The target is a bacterial protein with a cupin domain. Its site is a patch of strands, loops and a little helix, addressed here by an antibody Fv.

Target sequence: MSEAVFFPDSALELEEIEPGKVSRKIRAHGGGLMAVEVFFKAGAIGYEHRHVHEQVCYCLEGEFVFTVEGESTTLRAGDSVFIKSSVLHGATCVVEGRLLDIFTPQREDFLKA

Starting design: VH: QVQLVQSGAEVKKPGASVKVSCKASGYTFTLYLMNWMRQAPGQGLEWMGWIAYLRLRITYADKFQGRVTFTLDTSISTAYMELSRLRSDDTAVYYCAREGVLGGASVLDYWGQGTLVTVSS VL: DVVMTQSPLSLPVTLGQPASISCRSSQSLVDKDGKSALHWYLQKPGQSPQLLIYLVSRRYSGVPDRFSGSGSGTDFTLKISRVEAEDVGVYYCMQLYRSPATFGQGTKLEIK

Numbering runs sequentially along each chain; antibody residues are marked heavy or light. The heavy chain surrounds target H49 to E54 and K84 to S86, while the light chain lies near target I45, Y47 and E48. Every structure and effect on binding here is a prediction model's estimate, not a measurement.

Q: Judge the light K35N mutant, in CDR-L1: does predicted binding drop?

A: No, it holds steady. Lysine lies against target I45 and Y47, near the like charge of target K21. Asparagine keeps both contacts and removes the charge, which suggests that the repulsion costs little. The start remains the running best.

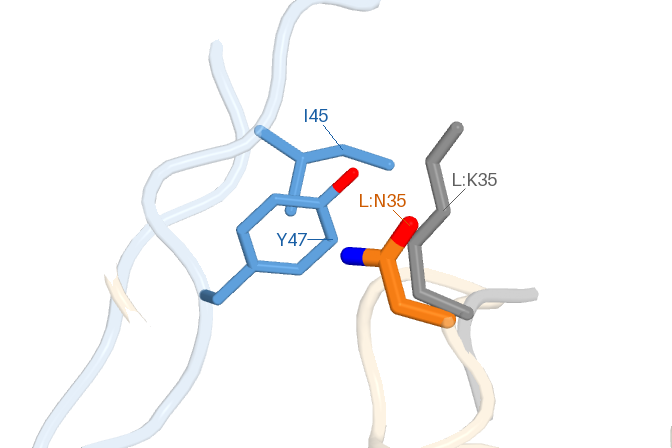
Light K35N beside target I45 and Y47, with the old side chain gray, the new one orange and target residues blue. The close-ups each come from a single predicted structure, whose polar contacts are dashed; the text follows the consensus of the predictions, so the two can differ.

Q: Does heavy E99K, in CDR-H3, disrupt association with the target?

A: Yes, modelled association is severely disrupted. Glutamate rests against target R50 and forms a salt bridge with it. With lysine, the antibody cannot be placed reliably, so its contacts are unknown. Presumably the swap turns attraction into repulsion.

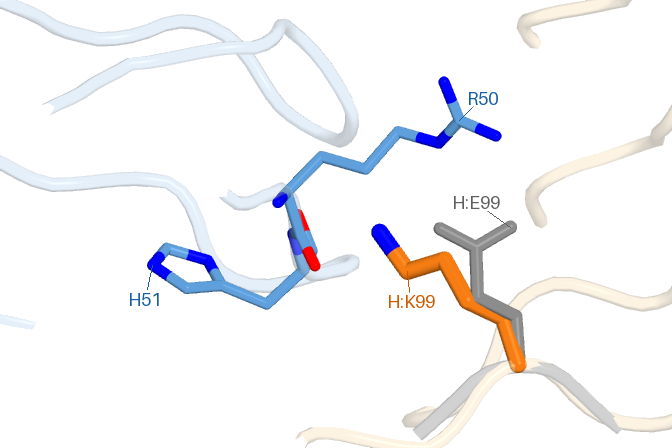
Heavy E99K laid onto the earlier design's pose, with target R50 and H51.

Q: Might heavy E99W be expected to bind more poorly?

A: Yes, poorer binding is expected, and again the pose is uncertain. Tryptophan can stack against arginine but cannot replace the salt bridge to target R50. Together, the two swaps suggest that negative charge matters here, and glutamate stays.

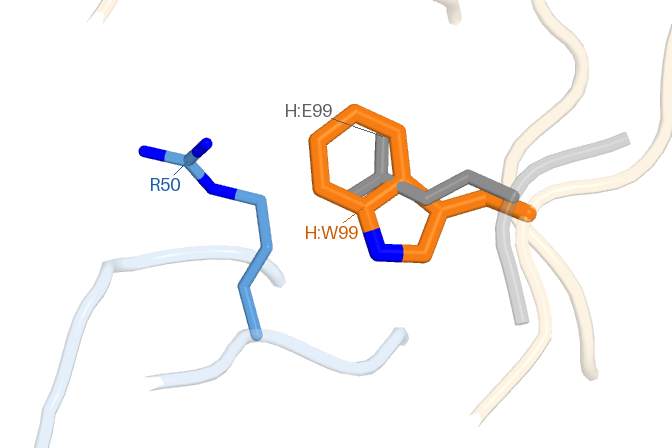
Heavy E99W with target R50.

Q: Judge heavy L33N, in CDR-H1: does binding drop?

A: Yes, predicted binding drops sharply. Leucine nestles among target R50, H51, V52 and S86, whereas the mutant yields no trustworthy arrangement. Asparagine is similar in size but polar, and probably pays for shedding water without replacing leucine's packing.

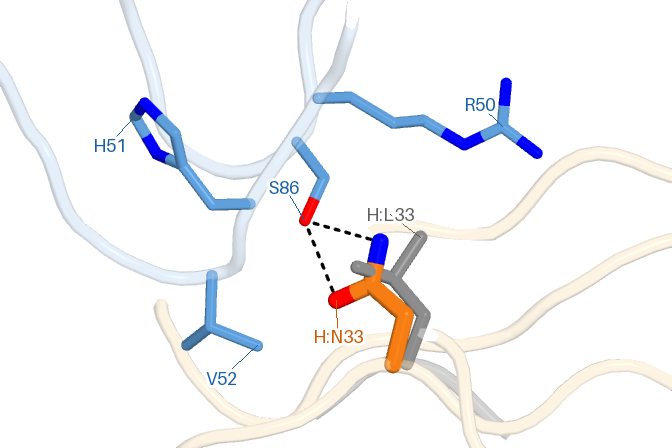
Heavy L33N among target R50, H51, V52 and S86.

Q: Does heavy T28E, also in CDR-H1, disrupt association?

A: No, computed association is essentially unaffected. Threonine hydrogen-bonds to target E108, while glutamate finds no lasting partner. That bond seems to contribute little, and the new acid may simply turn away from the target's. The swap is not kept.

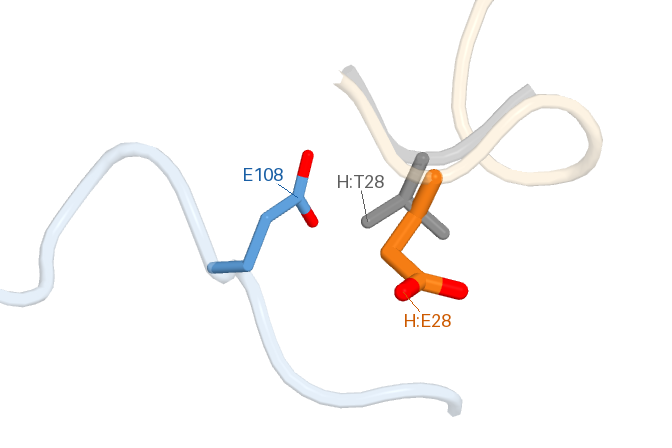
Heavy T28E with target E108.

Q: Might light Y97R, in CDR-L3, be expected to bind more poorly?

A: No, similar binding is expected. Tyrosine touches target E48 and hydrogen-bonds to it; arginine forms a salt bridge instead. Pairing charges brings no evident gain, perhaps because both must give up water. The start is still the running best.

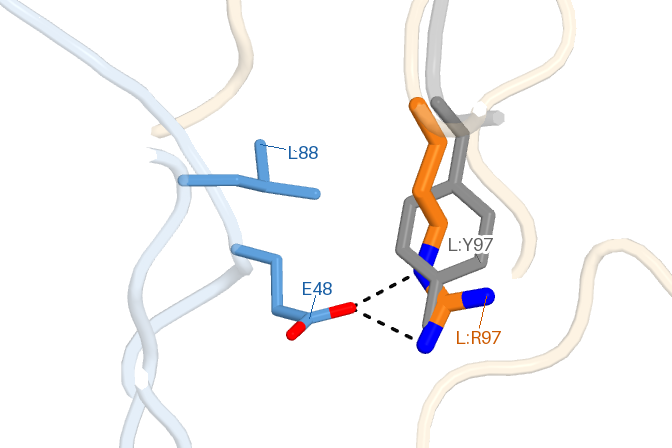
Light Y97R with target E48 and L88.

Q: Judge light D33Q, in CDR-L1: does binding drop?

A: No, predicted binding climbs. Aspartate touches only target I45. Glutamine keeps that contact, reaches target G90 and A91, and hydrogen-bonds to target T67 and T92, including the latter's backbone. Its longer, neutral side chain can both donate and accept hydrogen bonds, which likely suits these uncharged strand residues. This mutant becomes the running best.

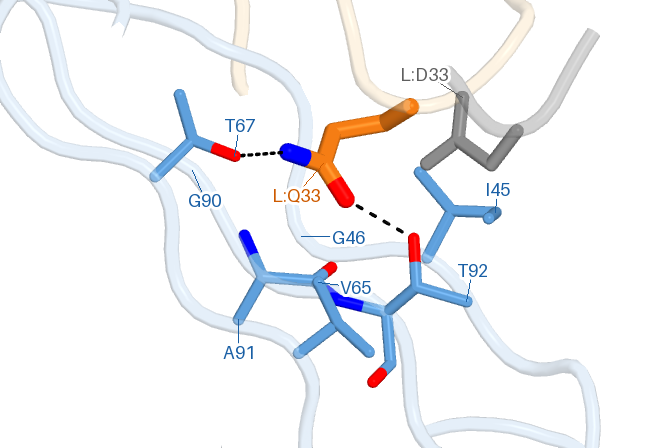
Light D33Q with target I45, T67, G90, A91 and T92.

Q: Does adding light Y97N disrupt association?

A: No, modelled association is strongly promoted. In the running best, tyrosine contacts target E48 and L88 and hydrogen-bonds to E48. Asparagine touches only L88, while light K32 gains a hydrogen bond to the backbone of target G70. Since bulky arginine brings no gain in the starting design, a smaller residue may let the light loops settle better, though the contacts alone hardly explain so large an effect. The swap is carried forward.

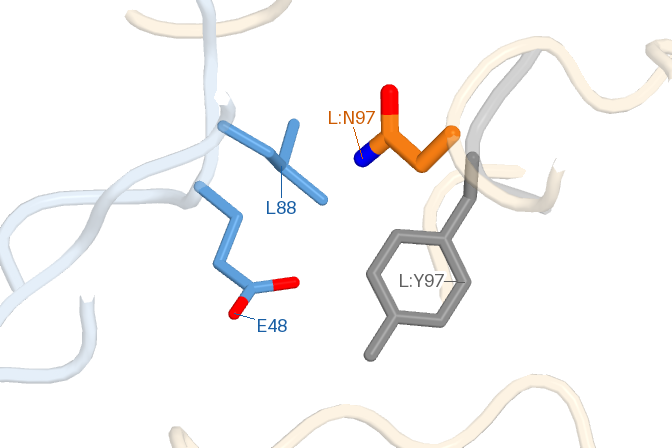
Light Y97N with target E48 and L88.

Q: Might adding light K35V be expected to weaken binding?

A: No, better binding is expected. Lysine contacts target I45 and Y47; valine keeps only Y47. Elsewhere, light R58 gains a salt bridge to target E18, and heavy R57 gains contact with target S86. Asparagine also removes the charge, without benefit, so valine's compact, nonpolar shape may be what helps, although the two are tested in different backgrounds. Valine joins the running best.

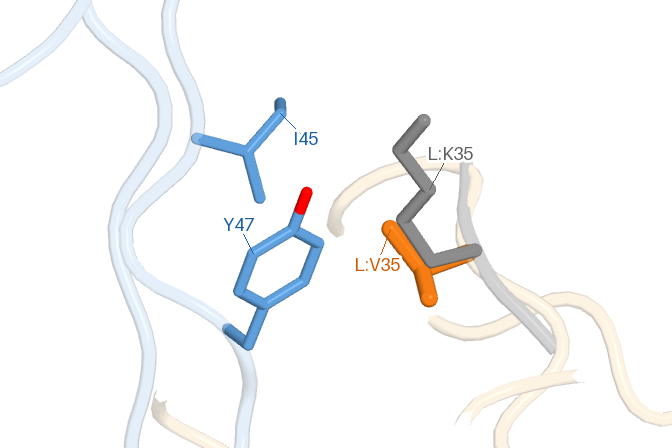
Light K35V with target I45 and Y47.

Q: Judge heavy L33E: does binding drop?

A: Yes, it is predicted to drop. Glutamate retains leucine's contacts with target H51, V52 and S86, adding hydrogen bonds to S86 and the V52 backbone. But contact with target R50 goes, as does the bridge from light R58 to target E18. As with asparagine, burying a polar group here seems to cost more than it returns. Leucine stays.

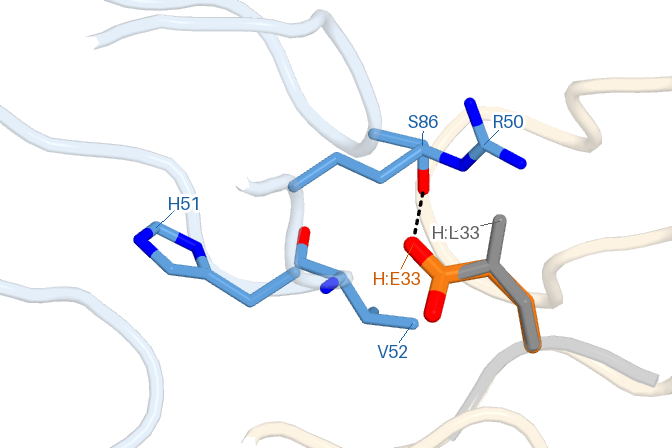
Heavy L33E among target R50, H51, V52 and S86.

Q: Does heavy T28S disrupt association?

A: No, predicted association is about the same. Serine preserves the hydroxyl and its hydrogen bond to target E108, though heavy R57 loses contact with target S86. Threonine's methyl group appears dispensable, and the running best is unchanged.

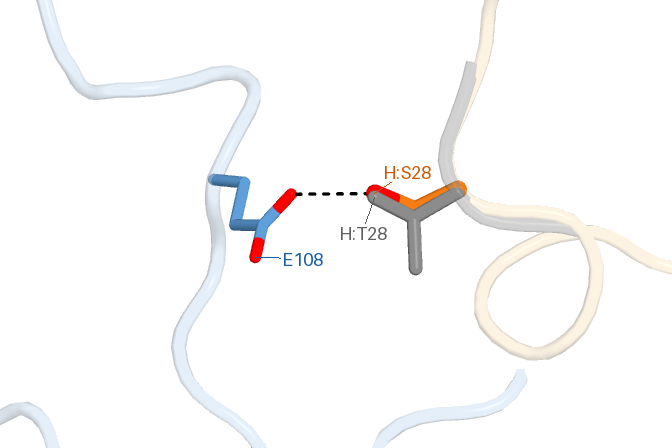
Heavy T28S with target E108.

Q: Might heavy T30D, in CDR-H1, be expected to bind more poorly?

A: No, the prediction is for similar binding. Threonine and aspartate each only graze target V52, so the added charge probably has little to act on. Heavy R57 again slips off target S86 without evident cost. Threonine is retained.

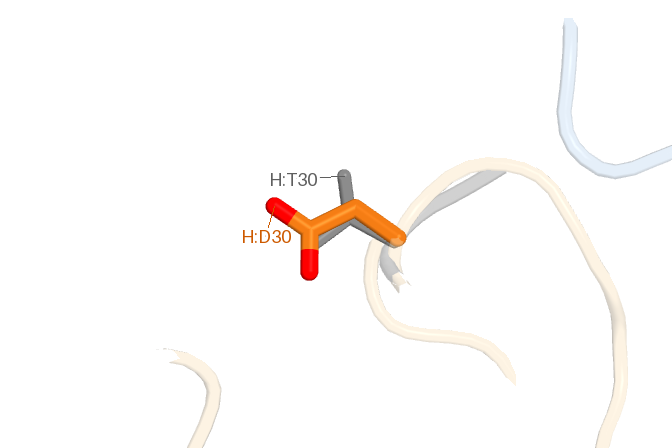
Heavy T30D, with no target residue close enough to be drawn.

Q: Judge heavy A52L, in CDR-H2: does binding drop?

A: Yes, computed binding drops. Alanine just brushes target V52 and S86, and leucine presses against both. Meanwhile, heavy L33 loses target R50 and S86, and heavy R57 loses S86 too. The larger side chain apparently gains its contacts by crowding out its neighbours, so alanine stays.

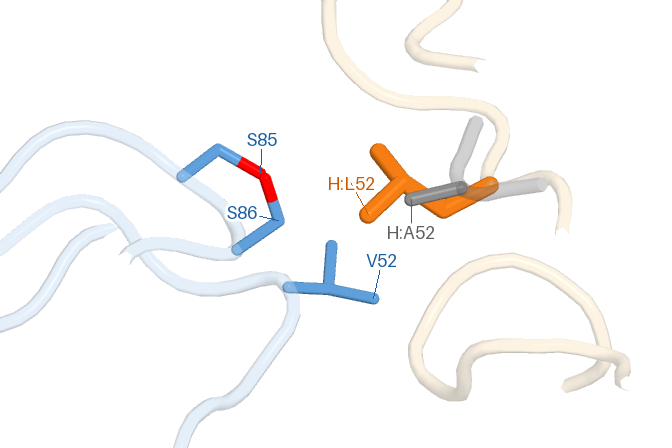
Heavy A52L with target V52, S85 and S86.

Q: Does light R58Y, in CDR-L2, disrupt association?

A: No, modelled association hardly changes. Arginine forms a salt bridge with target E18 and both touches and hydrogen-bonds to target Y47. Tyrosine merely skims Y47, while heavy L33 loses target R50 and heavy R57 loses target S86. The contacts do not explain why these losses are tolerated. The swap is not kept.

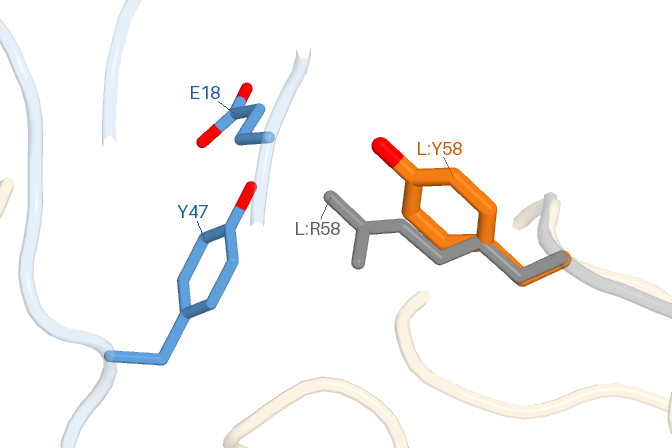
Light R58Y with target E18 and Y47.

Q: Might light R58K be expected to bind more poorly?

A: No, comparable binding is expected. Lysine keeps the positive charge but loses the bridge to target E18 and scarcely reaches target Y47. Both swaps here suggest that the bridge is optional, making it a doubtful explanation for the gain from light K35V. Arginine remains.

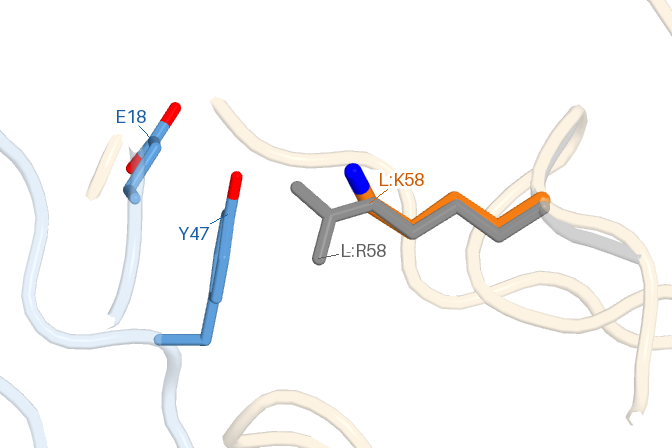
Light R58K with target E18 and Y47.

The best design overall carries light D33Q, Y97N and K35V, with the heavy chain unchanged. It is predicted to bind far better than the start, and its interface is modelled with confidence.

Final design: VH: QVQLVQSGAEVKKPGASVKVSCKASGYTFTLYLMNWMRQAPGQGLEWMGWIAYLRLRITYADKFQGRVTFTLDTSISTAYMELSRLRSDDTAVYYCAREGVLGGASVLDYWGQGTLVTVSS VL: DVVMTQSPLSLPVTLGQPASISCRSSQSLVDKQGVSALHWYLQKPGQSPQLLIYLVSRRYSGVPDRFSGSGSGTDFTLKISRVEAEDVGVYYCMQLNRSPATFGQGTKLEIK

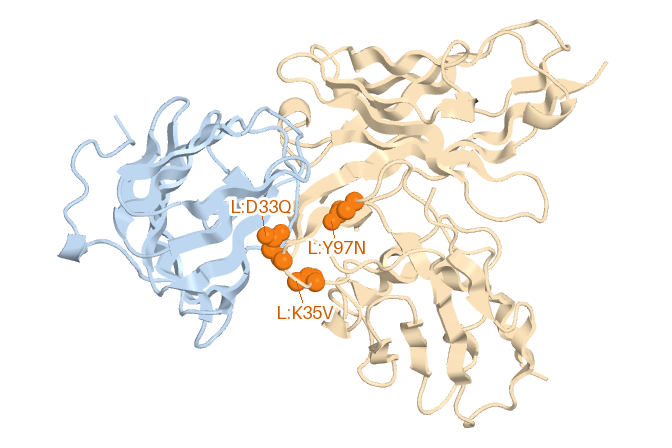
The whole final complex, with the target pale blue, the binder pale orange and side chains that differ from the start as orange spheres.

What, then, does this target want? On the heavy chain, the predictions favor an acid at 99 facing target R50, a hydrophobic leucine at 33 against target R50 to V52 and S86, and a small residue at 52 that leaves its neighbours room. Heavy W50, L54, R55 and R57 add surrounding contacts, though no mutant tests them.

On the light chain, they favor a long, neutral hydrogen-bonding residue at 33 reaching target T67, a compact nonpolar one at 35 against target Y47, and a small amide at 97 beside target L88. Heavy 28, heavy 30 and light 58 tolerate the swaps tried.

The predictions argue against a positive or aromatic residue at heavy 99, polarity at heavy 33 and bulk at heavy 52. They also caution against valuing a new hydrogen bond or salt bridge for its own sake, since fit with the neighbouring residues often appears to matter more.